Mutations in a nanobody designed against nucleoside 2-deoxyribosyltransferase

The target is nucleoside 2-deoxyribosyltransferase: MPIFYPPQKIQLSQNQKTIFLAGSIDMGNAIDWQQEIIDSFKENQSLYFLNPRRKDWDSSWEQTIENTHFNEQVIWELDALEMADLIVFYFAPTSQAPISLLELGLFARNKNVIVCCPTGYWRKGNVDIVCQRFGVQQVESLEELIKEIQNTFS

The starting nanobody, numbered sequentially like the target, is: QVQLVESGGGLVQAGGSLRLSCAVSGRTFSTLTMGWFRQAPGKEREFVAGINGTGIVTYVADSAKGRFTISRDNAKNSVYLQMDSLKPEDTALYYCAARPGTNLKQFANVNAYYYWGQGTQVTVSS

A model of the two together, with the target as the first chain:
């Protein structure tokens, strides 16, 4: 099953559906919820994952437009979000995930989006109100998120 | 406005390879989504491959998967179609097409492309 990580080229064909895995990416302190989703679909040859969580991320990169590695990552993420057939957001209760909040704001109105924002996330109120306003589907657990992904592509 | 000029077509044996080029002028090339389409005699124009402005995302028709590769060189304002393992069924007039914008779901939609070249003939003999 193909998984694309930045900065890899995203090479697709017509019968392939893509899922962007947006959300919490806390180093060492968060479960790898992206991998849990990917593993749940390992037998599905038509689903491709766009996973921004790369193993070789260097936290010493200055996060500015002038840093070529950071810039490349951000551009990759924006192109992948735009291409995705489904964007799923997971907001881990122990995370802040400020870039995921920005991405939700950019894509909630124009893309097929499912949001999982469990109780305890520090900005759940904002996420819930935004999702309600724009008709974004919400689930409360990773298990429910996986089920709704299955429903989307069945 | 945007002008597109295809080149690289010709006659090739089945199993052979050909590289099409499309030179683009008249607008910032890196902001354009590019596509290759083809039309065989008596058939509708069909999508072959597309590439977004940055070149990060490509999308190919199932008939071209594994055989054709789209690429771009933003410094040269050019998009390319590398065609390998050619078959007689690939014989067609090949068109380069362009559109502005970020809606990448429209790669294969012929009606989403605003600018078109005149086409270059590819003929594959058995």
């Amino acid at each position: 099953m193909p998984i694309f990580y930045p900065p890899q080229k995203i090479q697709l064909s017509q019968n392939q559906k893509t899922i962007f895995l947006a959300g919490s990416i806390d180093m060492g302190n968060a479960i790898d919820w992206q991998q849990e989703i990917i593993d749940s679909f390992k037998e599905n040859q038509s689903l491709y994952f766009l996973n921004p969580r790369r193993k070789d991320w260097d936290s010493s990169w200055e996060q500015t437009i002038e840093n070529t590695h950071f810039n490349e990552q951000v551009i990759w993420e924006l192109d992948a979000l735009e291409m995705a057939d489904l964007i799923v957001f997971y907001f881990a209760p122990t995370s802040q995930a400020p870039i995921s909040l920005l991405e939700l704001g950019l894509f909630a109105r124009n893309k097929n989006v499912i949001v999982c924002c469990p109780t305890g996330y520090w900005r759940k109120g904002n996420v819930d109100i935004v999702c309600q306003r724009f008709g974004v589907q919400q689930v409360e657990s990773l298990e429910e998120l996986i089920k709704e992904i299955q429903n989307t592509f069945s | 406005q945007v002008q597109l000029v295809e080149s690289g077509g010709g006659l090739v044996q089945a199993g052979g390879s050909l590289r099409l080029s499309c030179a683009v002028s008249g607008r910032t090339f890196s902001t354009l989504t590019m596509g290759w389409f083809r039309q065989a005699p008596g058939k509708e124009r069909e999508f072959v491959a597309g590439i977004n402005g940055t070149g990060i995302v490509t999308y190919v028709a199932d008939s071209a998967k594994g055989r054709f590769t789209i690429s771009r060189d933003n410094a040269k304002n050019s998009v390319y179609l590398q065609m390998d393992s050619l078959k007689p069924e690939d014989t067609a007039l090949y068109y380069c097409a362009a559109r502005p914008g970020t809606n990448l779901k429209q790669f294969a939609n012929v009606n989403a492309y605003y600018y078109w070249g005149q086409g270059t003939q590819v003929t594959v003999s058995s």

All structures and binding effects described here are model predictions, and none is an experimental measurement.

1. The nanobody variant V57L+L104M is far less likely to bind than the starting design, by the model. In CDR2, leucine meets the same target residues as valine (I10, D79 and M83), while in CDR3, methionine keeps the target's M83 but loses E82. The binder also gives up F107's contact with M83 and D62's hydrogen bonds to Q14. Longer side chains may fit poorly around M83, even when hydrophobic. The starting design remains the current lead.

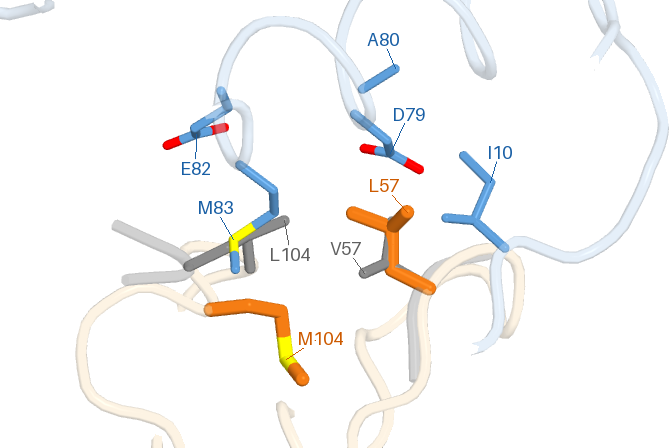
V57L+L104M beside target I10, D79, E82 and M83, with old side chains gray, new ones orange and target residues blue. Dashes in these pictures mark polar contacts in a single prediction; the text goes by what most predictions agree on, which may be fewer bonds.

2. With N52D+I56F, the model finds binding far less likely and cannot place the nanobody reliably. In the current lead, N52 hydrogen-bonds to the target's D79, and I56 nestles against target I10, I75 and W76. An aspartate could repel D79 and a phenyl ring could crowd that hydrophobic patch, but both explanations are conjecture without a dependable structure.

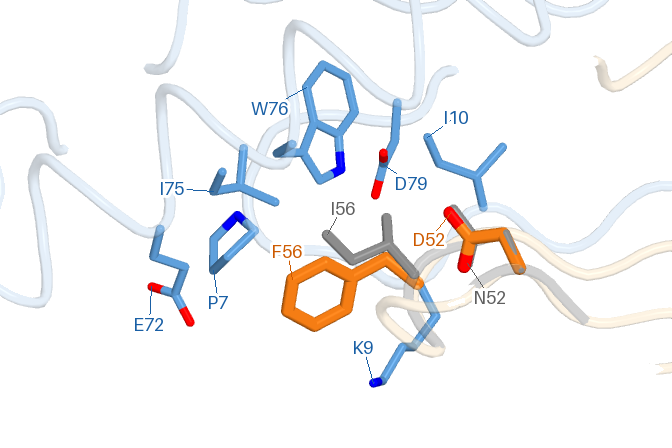
N52D+I56F laid onto the earlier design's pose, near target I10, I75, W76 and D79.

3. N52S+N103D is far more likely to bind, by the model, and becomes the current lead. The shorter serine preserves the hydrogen bond to target D79. In CDR3, where N103 only grazed the target's E82, D103 forms a salt bridge with K111, though it lies near E82's negative charge. Binder T102 gains a hydrogen bond to E82 and L104 reaches D79, while D62 loses a bond to the Q14 backbone. Better seating of CDR3 against the helix is a plausible cause, but the two mutations cannot be credited separately.

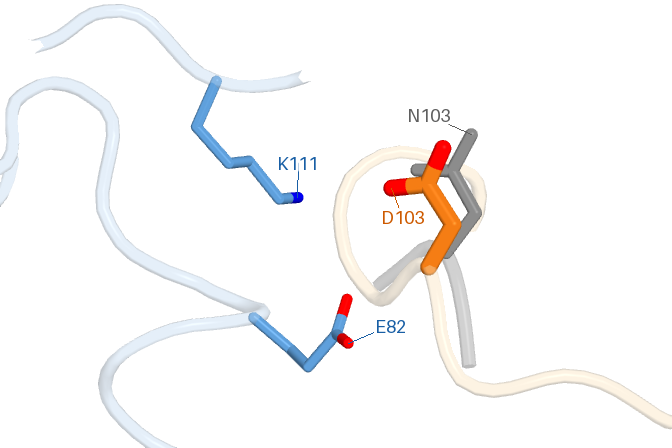
N103D with target E82 and K111.

4. The model rates S52R+T58Y+Y59K far less likely to bind than the current lead, and offers no trustworthy pose. All three positions belong to CDR2: S52 bonds to target D79, T58 pairs its backbone with the target strand at I10 and L12, and Y59 lies across L12, S13, Q14 and M83. Arginine may be too large for the serine's place, and lysine lacks tyrosine's broad ring, though the cause stays uncertain.

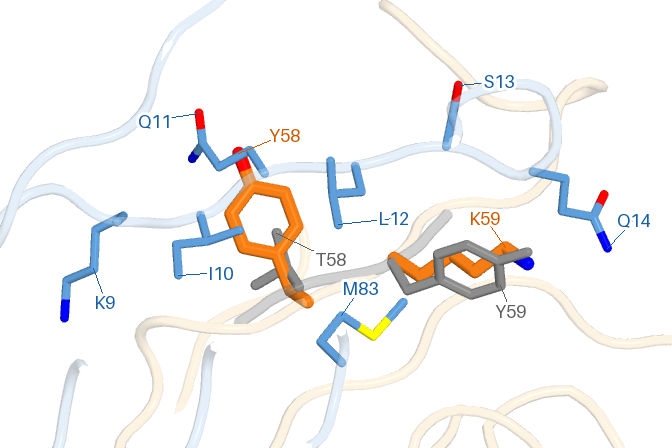
T58Y and Y59K laid onto the earlier design's pose, beside target K9 to Q14 and M83.

5. L104R+K105D makes binding far less likely in the model. The current lead rests L104 against target D79, E82 and M83, and K105 touches M83 and forms a salt bridge with D85. R104 keeps M83, takes over the D85 bridge and hydrogen-bonds to T18 and the Q16 backbone, leaving D105 near D85's like charge. The binder's S52 bond to D79, D103 bridge to K111 and Y59 contact with M83 all disappear. The new polar contacts apparently do not repay these losses.

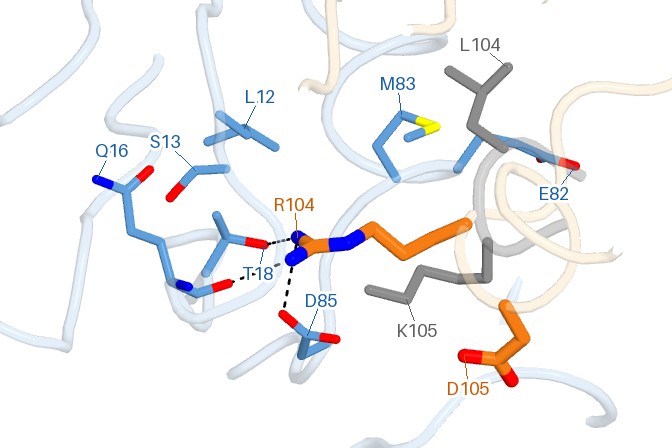
L104R+K105D among target Q16, T18, E82, M83 and D85.

6. T58I+Y59R+T102V is also far less likely to bind, by the model. I58 maintains the backbone pairing and adds contact with target Q11. R59 keeps L12 and bonds to the backbone of S13 and Q16, but leaves Q14 and M83. Valine still touches target E82, yet has no hydroxyl to make T102's hydrogen bond. The binder's S52 also releases D79, suggesting that the hold on the helix suffers even as strand pairing survives.

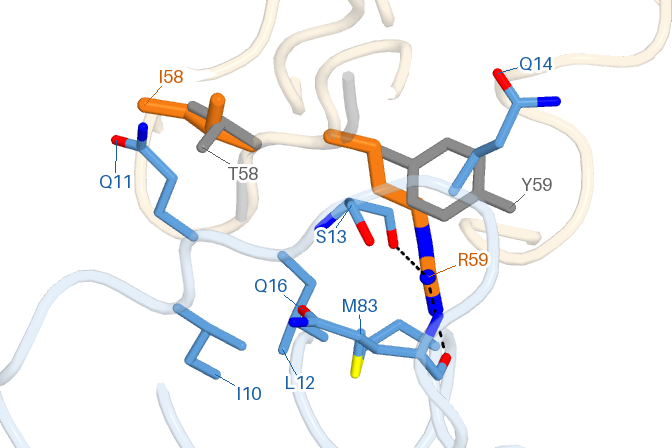
T58I and Y59R beside target I10 to Q14, Q16 and M83.

7. For I56N+Y59Q, the predicted likelihood of binding falls far below the current lead's. N56 retains the backbone bond to target I10, but trades side-chain packing with I10, I75 and W76 for a hydrogen bond to D79. Q59 keeps S13 and Q14 and loses L12 and M83. The binder's S52 bond to D79 and D103 bridge to K111 go too. Both amides withdraw from hydrophobic surfaces, which probably contributes to the decline.

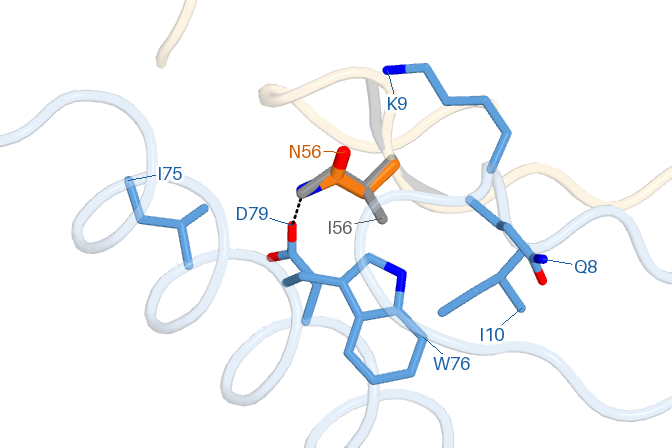
I56N near target I10, I75, W76 and D79.

8. Y59F+T102D leaves the nanobody far less likely to bind, according to the model. Phenylalanine reproduces tyrosine's contacts with target L12, S13, Q14 and M83. D102, however, only brushes the target's E82, to which threonine was hydrogen-bonded, and binder S52 loses D79. An acid facing another acid is the readier explanation, although a role for the tyrosine hydroxyl is not excluded.

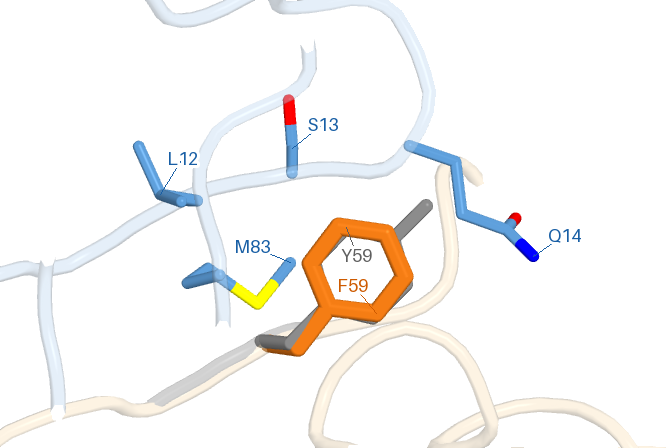
Y59F against target L12, S13, Q14 and M83.

9. G53A+K105R is more likely to bind, by the model, and takes over as the current lead. Position 53 in CDR2 has no lasting target contact as either residue. At 105, lysine's contact with target M83 and bridge to D85 give way to an arginine that lies along K111, despite their shared charge, and hydrogen-bonds to the N110 backbone. Binder L104 gains a backbone hydrogen bond with E82. Arginine's longer reach may secure CDR3, though the alanine could also help by stiffening CDR2.

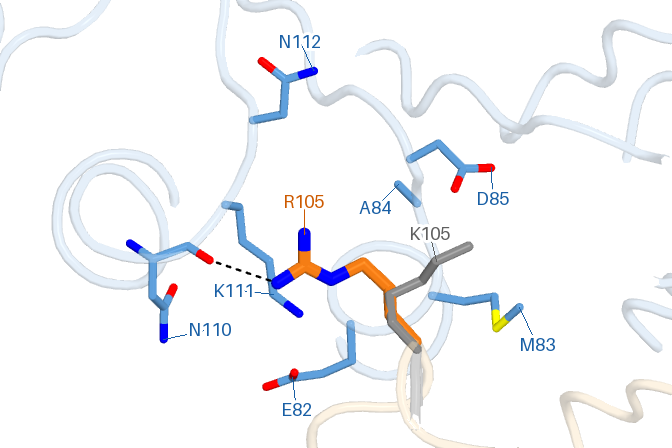
K105R among target M83, D85, N110 and K111.

10. By the model, I56K+Y59S is far less likely to bind than the current lead, and its position on the target is unresolved. The mutations remove the isoleucine that meets target I10, I75 and W76 and the ring that spans L12 to Q14 and M83. A charged chain and a small polar one would presumably cover these surfaces poorly.

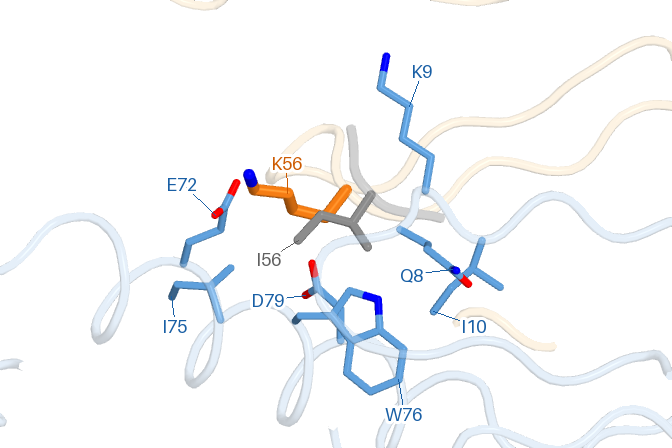
I56K near target I10, E72, I75, W76 and D79.

11. L32Y+T33N+Q106L comes out more likely to bind in the model and is carried forward as the current lead. Positions 32 and 33 in CDR1 and 106 in CDR3 make no sustained contact with the target before or after mutation. The only gain is that binder R105 now touches target M83. An indirect effect on loop shape is possible, but the contacts do little to explain the result.

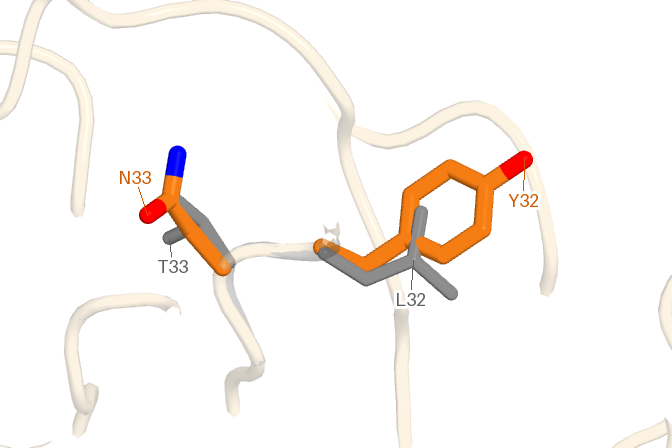
L32Y and T33N, with no target residue close enough to be drawn.

12. S52N+V57I+R105K is less likely to bind than the current lead, by the model. N52 still bonds to target D79, and I57 meets I10, D79 and M83 as valine did. K105 restores the D85 salt bridge but abandons target N110 and K111, and binder L104 loses its backbone bond with E82. This mirrors variant 9 and suggests that arginine suits the site better, though the CDR2 mutations may share responsibility.

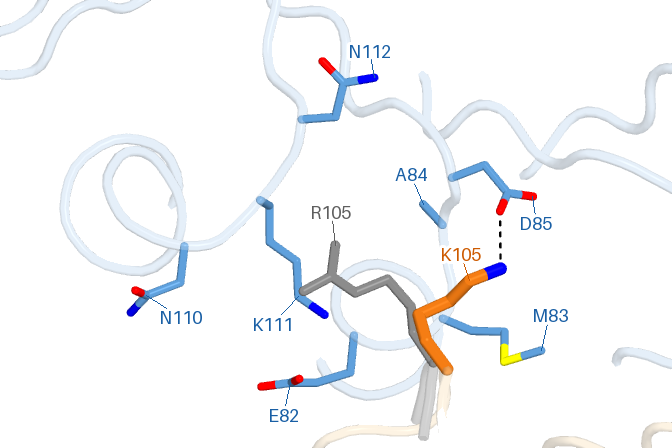
R105K with target M83, D85, N110 and K111.

13. The model judges I56K+R105Q less likely to bind. K56 keeps the backbone bond to target I10, touches D79 and forms a salt bridge with E72, but loses the hydrophobic patch. Q105 touches target M83 and bonds to its backbone, leaving N110 and K111, while binder S52 loses D79. Since the nanobody still docks here, I56K alone is unlikely to account for the unresolved pose of variant 10.

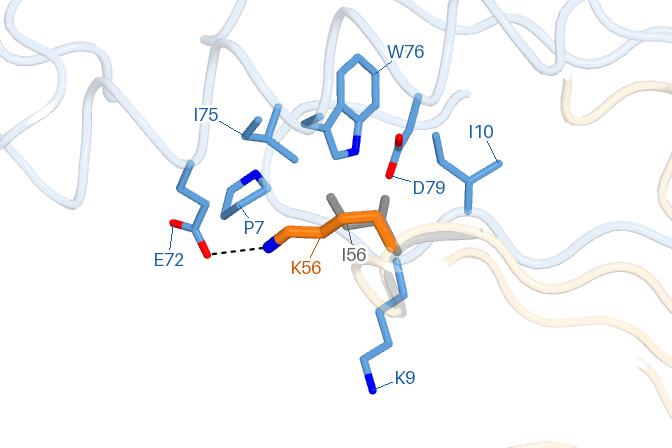
I56K beside target I10, E72, I75, W76 and D79.

14. With S52V+T102E, binding is far less likely in the model. Each mutation removes a hydroxyl bonded to a target acid, and V52 and E102 make only glancing contact with D79 and E82, respectively. The binder also loses V57's contact with D79, the D103 bridge to K111 and L104's backbone bond with E82. As with aspartate in variant 8, repulsion from E82 may unsettle CDR3.

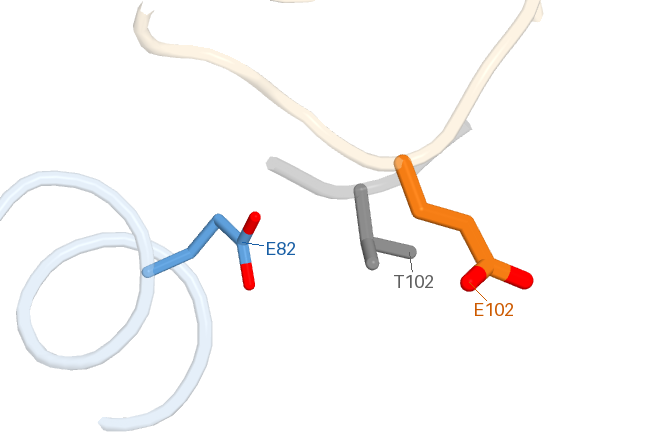
T102E next to target E82.

15. G55T+Y59T+R105I is far less likely to bind, by the model, and is not retained. In CDR2, T55 hydrogen-bonds to target K9, which glycine scarcely reached, but T59 keeps only S13 and Q14, losing L12 and M83. I105 settles against target E82 and M83 instead of reaching N110 and K111. The binder's S52 bond to D79 and D103 bridge to K111 are lost as well, so the new bond appears to be poor compensation.

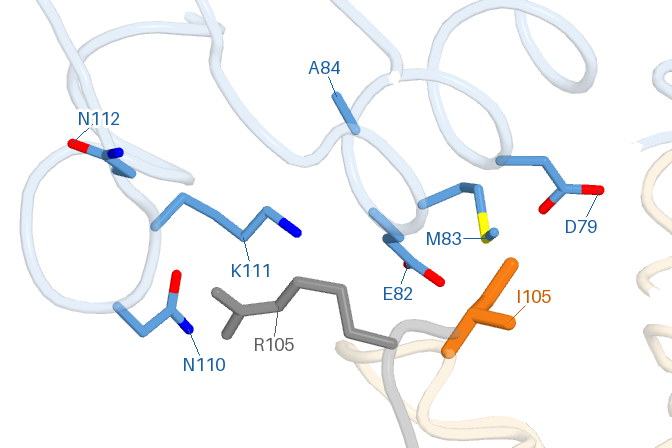
R105I near target E82, M83, N110 and K111.

The best design overall is variant 11, which carries L32Y+T33N+N52S+G53A+N103D+K105R+Q106L. By the model, it is far more likely to bind than the starting nanobody, and its interface is predicted with confidence.

Its sequence is: QVQLVESGGGLVQAGGSLRLSCAVSGRTFSTYNMGWFRQAPGKEREFVAGISATGIVTYVADSAKGRFTISRDNAKNSVYLQMDSLKPEDTALYYCAARPGTDLRLFANVNAYYYWGQGTQVTVSS

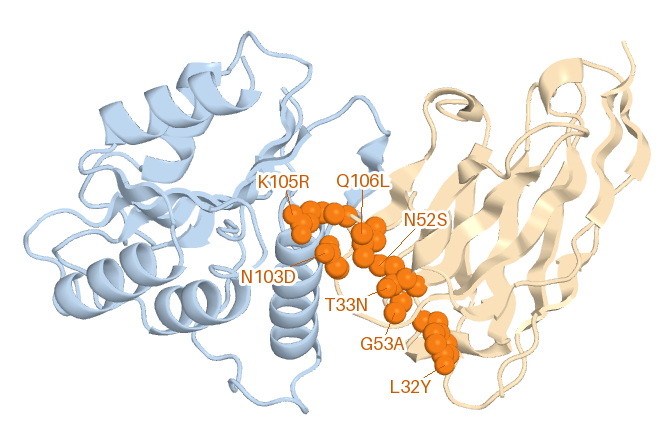
The whole final complex, with the target pale blue, the binder pale orange and side chains that differ from the start shown as orange spheres.

The predictions favor a binder that pairs with the target's I10 to Q14 segment through the backbone of I56, T58 and V60, while covering the neighboring helical surface. Hydrophobic side chains appear to carry much of that coverage: isoleucine at 56 against target I10, I75 and W76, and valine at 57, tyrosine at 59, leucine at 104 and phenylalanine at 107 around M83. The target's D79 and E82 are best served by small hydrogen-bond donors, namely binder S52, T54 and T102. At the target's N110 and K111, the favored arrangement is aspartate at 103 for the salt bridge and arginine at 105 for the backbone bond.

The predictions argue against acids at binder positions 52, 102 and 105, polar or charged replacements at 56, 59 and 104, and added bulk at 52 and 57. New hydrogen bonds or salt bridges tend not to compensate for lost hydrophobic packing or a lost bond between binder S52 and target D79. Because every variant combines mutations, these preferences are inferences from the pattern, and no single substitution has an established effect.